# Nanobody mutations against a HicB family antitoxin

A helical phenylalanine, with glutamates nearby, marked the binding site on the target, a type II toxin-antitoxin system HicB family antitoxin from Betaproteobacteria. The binder was a 124-residue nanobody.

Target sequence (possibly a single domain): MYYPAQFTPAKEGGFVVTFRDLPEAITQGDNLTEAREMAVDVLLSTINFYLEEKYPVPLPSQAQEGEQLIKLPTSISAKVLLLNEMLNQEIGKVKPKTIK

Starting nanobody: QVQLVESGGGLVQAGGSLRLSCAASGFTFSRYAMGWYRQAPGKQRELVAAINILGEPDYGDSVKGRFTISRGNAKNTVYLQMNSLSVEDTAVYYCARGRHGGLFLEYPRNVAYWGQGTQVTVSS

A model of the two together, with the target as the first chain:
């Protein structure tokens, strides 16, 4: 499962990384290589939070022009699909509050 | 060593104002969401305000419109301007650093580091 991420140049160098599907997944790296590593880390941390709280996990959108794909490991992707299926059989929980 | 050091707490009359500061060191400040929590005696620690690395703030319902969070990345400092204070605002206020640039700071389990706290006491 791959989530699209936007890499935006930071004023002080490096990149800020954001995920359209996961507004709370925000990180930064000093260069593109580090920014990709930080993007993988924040994606995992964000998805694990959804799984632990048993909140419906937003599925990845199709990438738009300029976005890079960040892989969610297959074992975690399976947990996401399982949780979302289980929640579809129950009354859904209230979504986590989004920081804006 | 990560350090978060709060200052600016104290005694203030109801209707008054205080400005809290949190000086941060031991990490790259611009990479982490920052926040303020508070804990009154006998209550659970609660989110007051959070600010992500994009500068976007979020507030607890009871302080919205009265408190303002801001960050000075050049000074490695997060601020809380508290206006129109009431006795219900009496608490220990804690600086908090998130695990990432934005991750769900309204949940204390997502706080990676806490400051020592500064007492705010509002008298009637």
């Amino acid at each position: 499962m791959y989530y699209p991420a936007q890499f935006t140049p930071a004023k002080e160098g490096g990149f800020v990384v954001t995920f359209r599907d996961l507004p709370e997944a925000i990180t930064q790296g000093d260069n593109l290589t580090e920014a990709r590593e930080m993007a993988v880390d924040v994606l995992l941390s964000t998805i694990n939070f959804y799984l632990e709280e048993k909140y419906p996990v937003p599925l990845p959108s199709q990438a738009q022009e300029g976005e890079q794909l960040i892989k969610l490991p297959t074992s975690i992707s399976a947990k996401v699909l399982l949780l979302n299926e289980m929640l579809n059989q129950e009354i859904g929980k209230v979504k986590p509050k989004t920081i804006k | 060593q990560v350090q978060l050091v709060e200052s600016g707490g104290g005694l203030v009359q109801a209707g008054g104002s205080l400005r809290l500061s949190c000086a941060a060191s031991g990490f790259t400040f611009s990479r982490y969401a920052m926040g303020w929590y508070r804990q009154a005696p006998g209550k659970q620690r609660e989110l007051v305000a959070a600010i992500n690395i994009l500068g976007e703030p979020d507030y607890g319902d009871s302080v919205k419109g009265r408190f303002t969070i801001s960050r000075g990345n050049a000074k490695n400092t997060v601020y809380l301007q508290m206006n129109s204070l009431s006795v219900e605002d009496t608490a220990v206020y804690y600086c908090a650093r998130g695990r990432h640039g934005g991750l769900f700071l309204e949940y204390p389990r997502n706080v990676a580091y806490w400051g020592q706290g500064t007492q705010v006491t509002v008298s009637s």

Numbering ran sequentially along each chain, without an antibody scheme. Initially, the binder's CDR3 loop gathered around target Phe49, CDR2 lay against target Ile26, and CDR1 paired with target Asp30 and Glu34. All structures and effects on binding were computed predictions, presumably reasonable but never measured.

1. What p.Gly101Ala + p.Gly102Arg produced was far weaker predicted binding than the start. Binder Gly101 had shared a backbone hydrogen bond with target Ile26, while Gly102 had grazed target Glu24 and Ile26. The mutant could not be placed reliably on the target. Added side chains may have crowded this close approach, though neither mutation was tested alone.

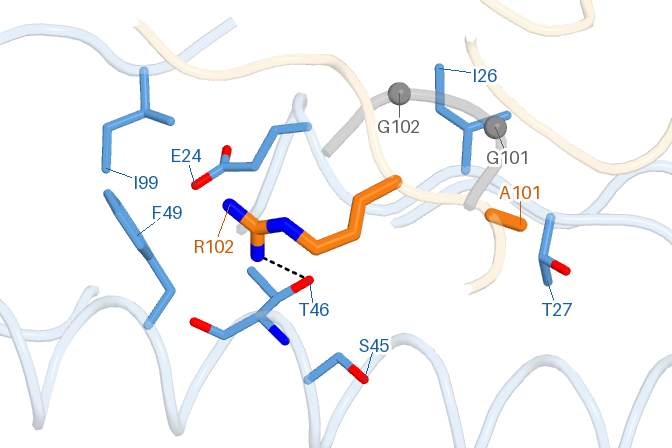
The p.Gly101Ala + p.Gly102Arg sites, with old side chains in gray, new ones in orange, and target residues including Glu24, Ile26 and Phe49 in blue. Throughout, dashed lines are the polar contacts of just the one model drawn; the text follows the consensus of the predictions, so the two can differ.

2. The modelled effect of p.Arg31Gly + p.Arg109Leu was to lower affinity, so the start remained the running best. Binder Arg31 had formed salt bridges with target Asp30 and Glu34, and binder Arg109 with target Glu52 and Glu53. The glycine only brushed target Gln28, and the leucine found no lasting partner. Removing positive charge opposite these acidic patches probably explained the decline.

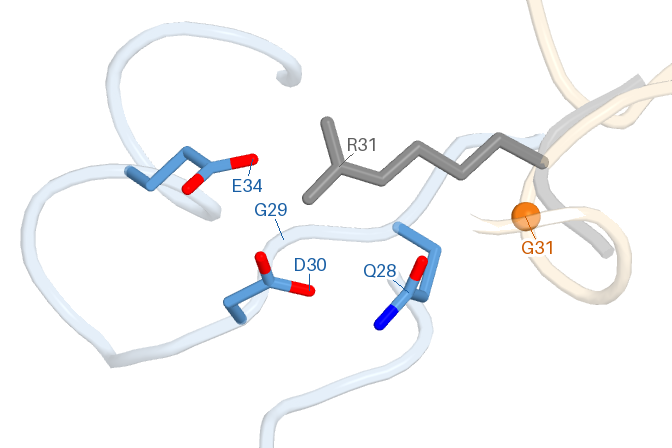
Binder p.Arg31Gly beside target Gln28, Asp30 and Glu34.

3. The p.Pro57Met + p.Asn110Trp mutant showed improved predicted binding and became the running best. In CDR3, Asn110 had rested on target Phe49. Tryptophan kept that contact, lay against target Glu52 and hydrogen-bonded to target Glu53. Binder Tyr107 also gained target Tyr55, although binder Arg109 left Phe49. Position 57 in CDR2 made little contact before or after, so the gain likely came from the indole, which offers both a broad face and a hydrogen-bond donor.

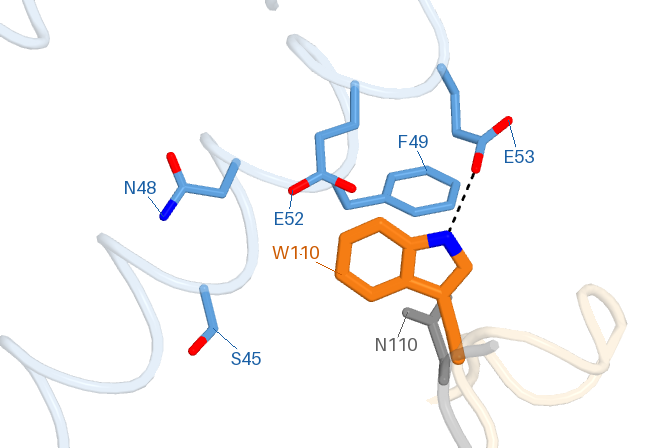
Binder p.Asn110Trp with target Phe49, Glu52 and Glu53.

4. Against the running best, p.Gly101Asn + p.Trp110Leu lost heavily on predicted affinity. No dependable bound structure emerged, so the cause could only be inferred. Asparagine may have obstructed the binder's backbone bond to target Ile26, while leucine lacked the ring and donor that tryptophan had presented to target Phe49 and Glu53.

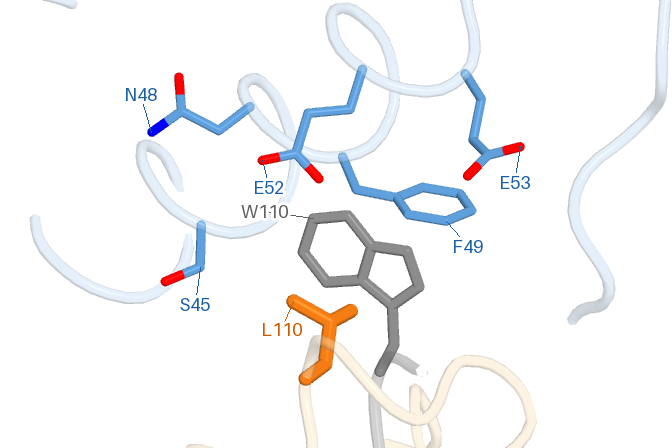
Binder p.Trp110Leu with target Phe49, Glu52 and Glu53.

5. What p.His100Asp + p.Trp110Tyr yielded was weaker computed binding. In CDR3, Asp100 stayed against target Val42 but lacked the histidine's hydrogen bond to target Ser45. Tyrosine still covered target Phe49 and hydrogen-bonded to target Glu52 and Glu53, while binder Arg109 lost its salt bridge to Glu52. A new carboxylate plausibly suited this acidic surface poorly, but the smaller ring could also have contributed.

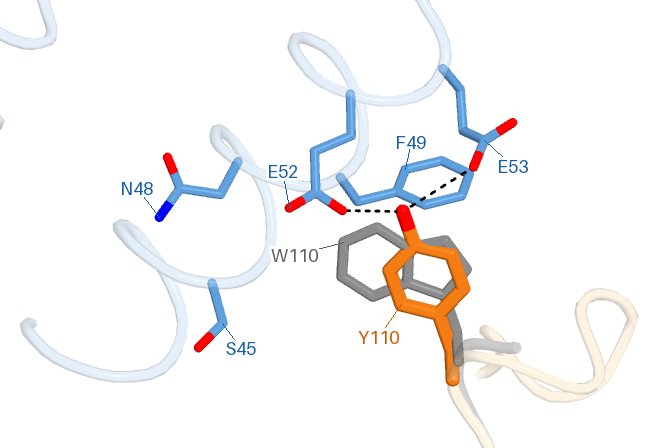
Binder p.Trp110Tyr near target Asn48, Phe49, Glu52 and Glu53.

6. The predicted effect of p.Arg31Lys + p.Gly102Asn was to raise affinity, and both mutations were carried forward alongside Met57 and Trp110. Lysine preserved the CDR1 salt bridges to target Asp30 and Glu34. Where glycine had hardly made contact, binder Asn102 hydrogen-bonded to the backbone of target Pro23 and settled against target Glu24 and Ile26. Binder Asn52 and Leu105 also gained packing on target Ile99, and Leu105 on target Lys97. The new contacts suggested asparagine as the main contributor, without isolating it.

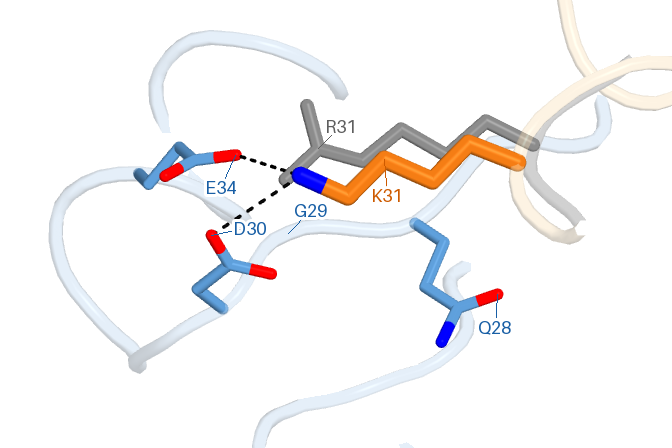
Binder p.Arg31Lys beside target Gln28, Asp30 and Glu34.

7. The p.Ala50Trp + p.Tyr107Met mutant showed reduced binding in the prediction. Binder Tyr107 had nestled among target Phe49, Glu53, Tyr55 and Pro96, with a hydrogen bond to Tyr55. Methionine reached only Phe49 and Glu53. In CDR2, Trp50 touched target Ile99 as alanine had, while binder Asn52 lost that contact. The extra bulk apparently did not make up for the missing phenol ring.

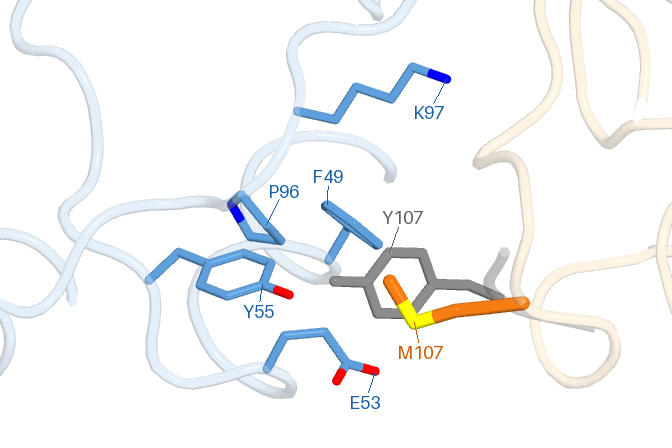
Binder p.Tyr107Met among target Phe49, Glu53, Tyr55 and Pro96.

8. Against the running best, p.Leu103Thr + p.Leu105Pro fell far behind on modelled affinity. In CDR3, Leu105 had lain along target Lys97, Thr98 and Ile99, sharing a backbone hydrogen bond with Lys97, whereas Leu103 had only skimmed this tail. Neither replacement held a contact, and the binder shifted. Proline was the likelier cause, since it restricts the backbone and has no amide hydrogen to donate.

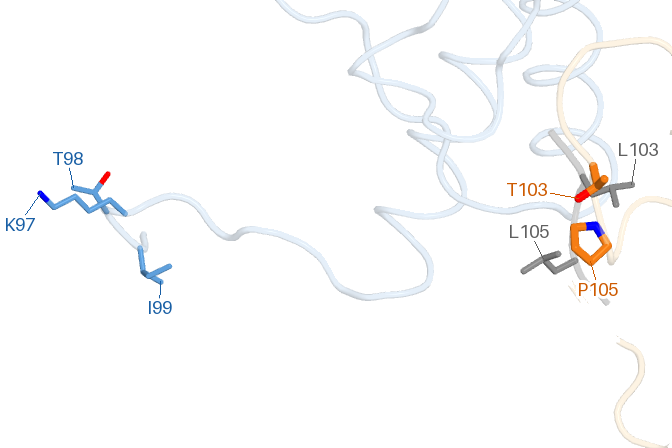
Binder p.Leu103Thr + p.Leu105Pro with target Lys97, Thr98 and Ile99.

9. What p.Glu106Thr + p.Tyr107Phe produced was much weaker predicted binding. Threonine gave up the CDR3 salt bridge to target Lys97. Phenylalanine, lacking the hydroxyl, kept target Phe49 and met target Ile99, but no longer engaged target Glu53, Tyr55 or Pro96. Binder Asn102 also switched its hydrogen bond from target Pro23 to Glu24. The lost polar groups may have helped to position the loop.

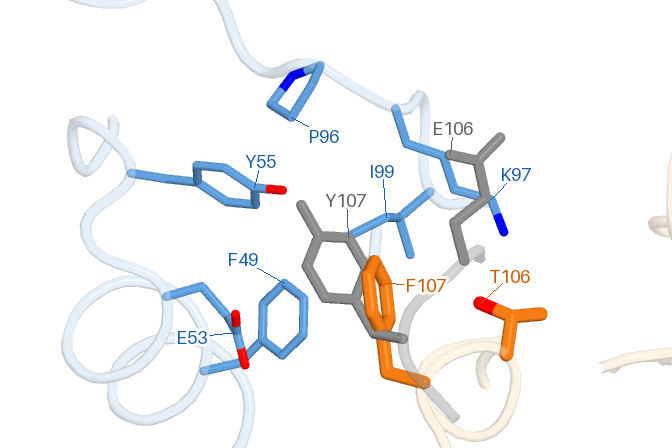
Binder p.Glu106Thr + p.Tyr107Phe with target Phe49, Tyr55, Lys97 and Ile99.

10. The computed effect of p.His100Asp + p.Trp110Arg was to lower affinity sharply. In the running best, binder His100 had hydrogen-bonded to target Asp41, and aspartate kept only the packing on target Val42. Arginine retained target Phe49, formed a salt bridge with target Glu52 and bonded to the backbone of target Ser45. However, binder Asn102 and Tyr107 lost their hydrogen bonds to target Pro23 and Tyr55. Repulsion from Asp41, loss of the indole, or both probably outweighed the new charge pair.

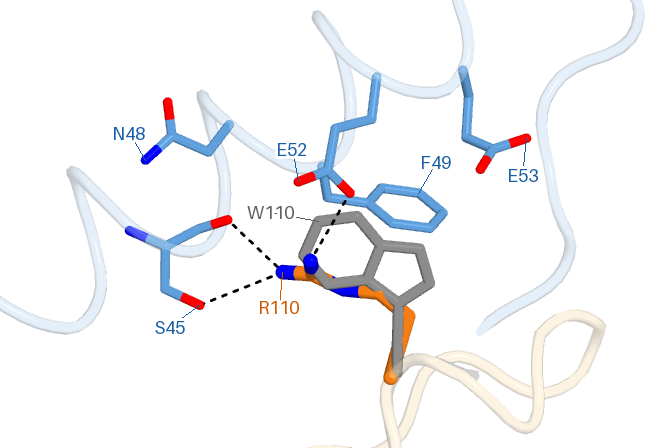
Binder p.Trp110Arg near target Ser45, Phe49 and Glu52.

11. The p.Asn52Ser + p.Leu54Val mutant showed greatly reduced predicted binding. Both CDR2 side chains became shorter: Ser52 lost target Ile99, while Val54 kept target Ile26 and added Val16. The binder moved, separating its Lys31 from target Asp30, its Ile53 from target Ile26 and its His100 from target Val42. The original side chains may therefore have helped to seat the other loops too.

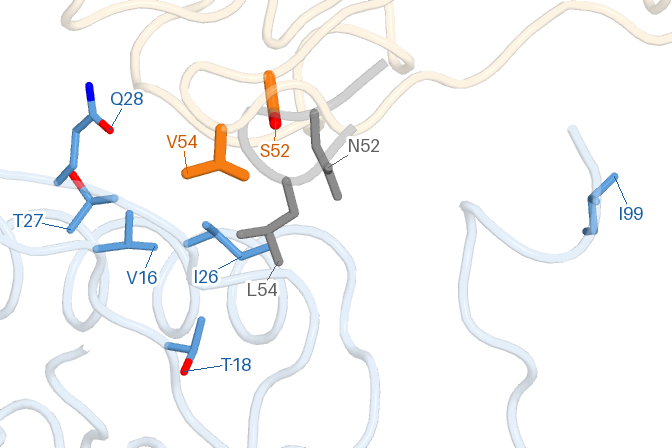
Binder p.Asn52Ser + p.Leu54Val with target Val16, Ile26 and Ile99.

12. Against the running best, p.Asn52Tyr + p.Asp58Ile lost by a wide margin on computed affinity. Binder Asn52 had leaned on target Ile99, and Asp58 had been peripheral. Both replacements merely grazed target Thr98. In CDR3, Gly101 and Asn102 lost their hydrogen bonds to target Ile26 and Pro23. The CDR2 changes seemed to disturb the neighbouring loop, and a new bond from Asn102 to target Ser45 did not compensate.

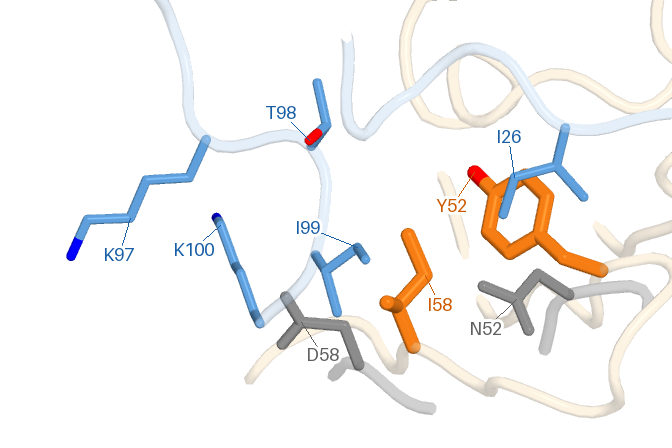
Binder p.Asn52Tyr + p.Asp58Ile with target Ile26, Thr98 and Ile99.

13. What p.Lys31Arg + p.Phe104Pro gave was far weaker modelled binding. In CDR3, Phe104 had fitted against target Glu24, Thr46 and Phe49. Proline scarcely reached Glu24, and the binder changed position. Arginine kept the salt bridge to target Asp30 but not Glu34. Because earlier running bests had carried Arg31, exchanging a large aromatic for a rigid proline was the more plausible cause.

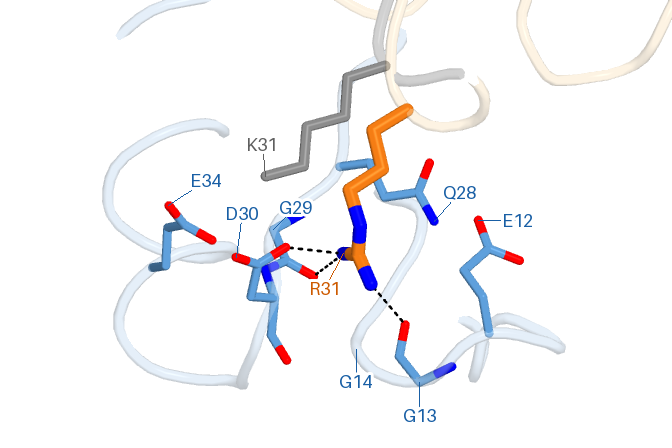
Binder p.Lys31Arg beside target Gln28, Asp30 and Glu34.

14. The predicted effect of p.Gly101Arg + p.Tyr107Asn was a steep drop in affinity. The mutant had no trustworthy placement from which to read contacts. Arginine was presumably too bulky where the binder's backbone met target Ile26, and asparagine too short to span target Phe49, Tyr55 and Pro96 as tyrosine had.

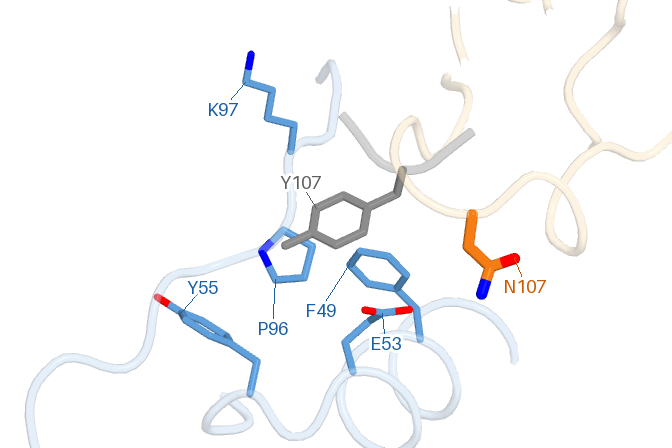
Binder p.Tyr107Asn among target Phe49, Glu53, Tyr55 and Pro96.

15. The p.Ile53Glu + p.Glu106Asp mutant showed much poorer computed binding. In CDR2, Ile53 had covered target Ile26 and Thr27. Glutamate kept Ile26 and hydrogen-bonded to target Gln28, but brought charge to a nonpolar contact. Binder Asp106 lost the salt bridge to target Lys97, perhaps for lack of reach, and binder Asn102 let go of target Pro23 and Ile26. Either mutation could have been responsible.

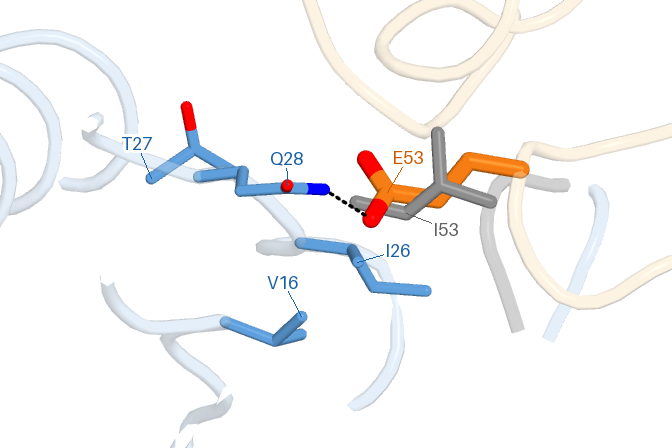
Binder p.Ile53Glu with target Val16, Ile26, Thr27 and Gln28.

16. Against the running best, p.Glu56Ile + p.Gly101Ile lost badly on predicted affinity. In CDR2, Ile56 gave up the glutamate's contact with target Lys100. Binder Ile101 pressed against target Ile26, Thr27 and Val42, but the backbone hydrogen bond disappeared, as did the links from binder Asn102 to target Pro23 and from binder Glu106 to target Lys97. Added nonpolar packing appeared a poor substitute for close backbone pairing.

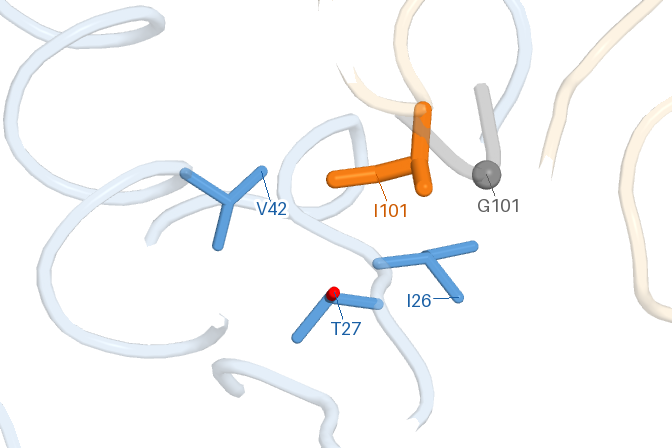
Binder p.Gly101Ile with target Ile26, Thr27 and Val42.

The best design overall was mutant 6, which carried p.Arg31Lys + p.Pro57Met + p.Gly102Asn + p.Asn110Trp. Its interface was modelled with confidence, and its predicted binding was far better than that of the start.

Final sequence: QVQLVESGGGLVQAGGSLRLSCAASGFTFSKYAMGWYRQAPGKQRELVAAINILGEMDYGDSVKGRFTISRGNAKNTVYLQMNSLSVEDTAVYYCARGRHGNLFLEYPRWVAYWGQGTQVTVSS

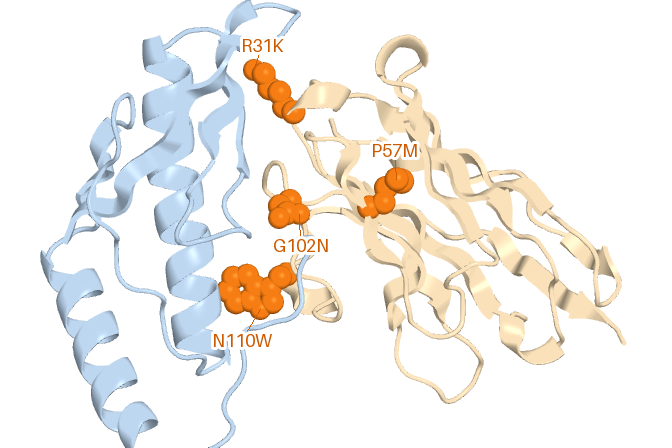
The whole final complex, with the target in pale blue, the binder in pale orange and side chains that differ from the start as orange spheres.

The predictions favored a binder that surrounded target Phe49 with aromatics: Phe104, Tyr107 and Trp110, the last two also making hydrogen bonds. Around target Ile26, they favored glycine at binder position 101 for backbone pairing, a small amide at 102, and nonpolar Ile53 and Leu54. The target's acidic patches were best met by binder Lys31, Arg109 and His100, and its C-terminal tail by binder Asn52, Leu105 and a full-length glutamate at 106.

Because mutations came in pairs, each single-position preference remained an inference. With that caveat, the predictions favored avoiding any side chain at binder position 101, proline at 104 or 105, acids at 53 or 100, resizing of Asn52, replacement of Tyr107 or Trp110, and loss of the positive charges at 31 and 109.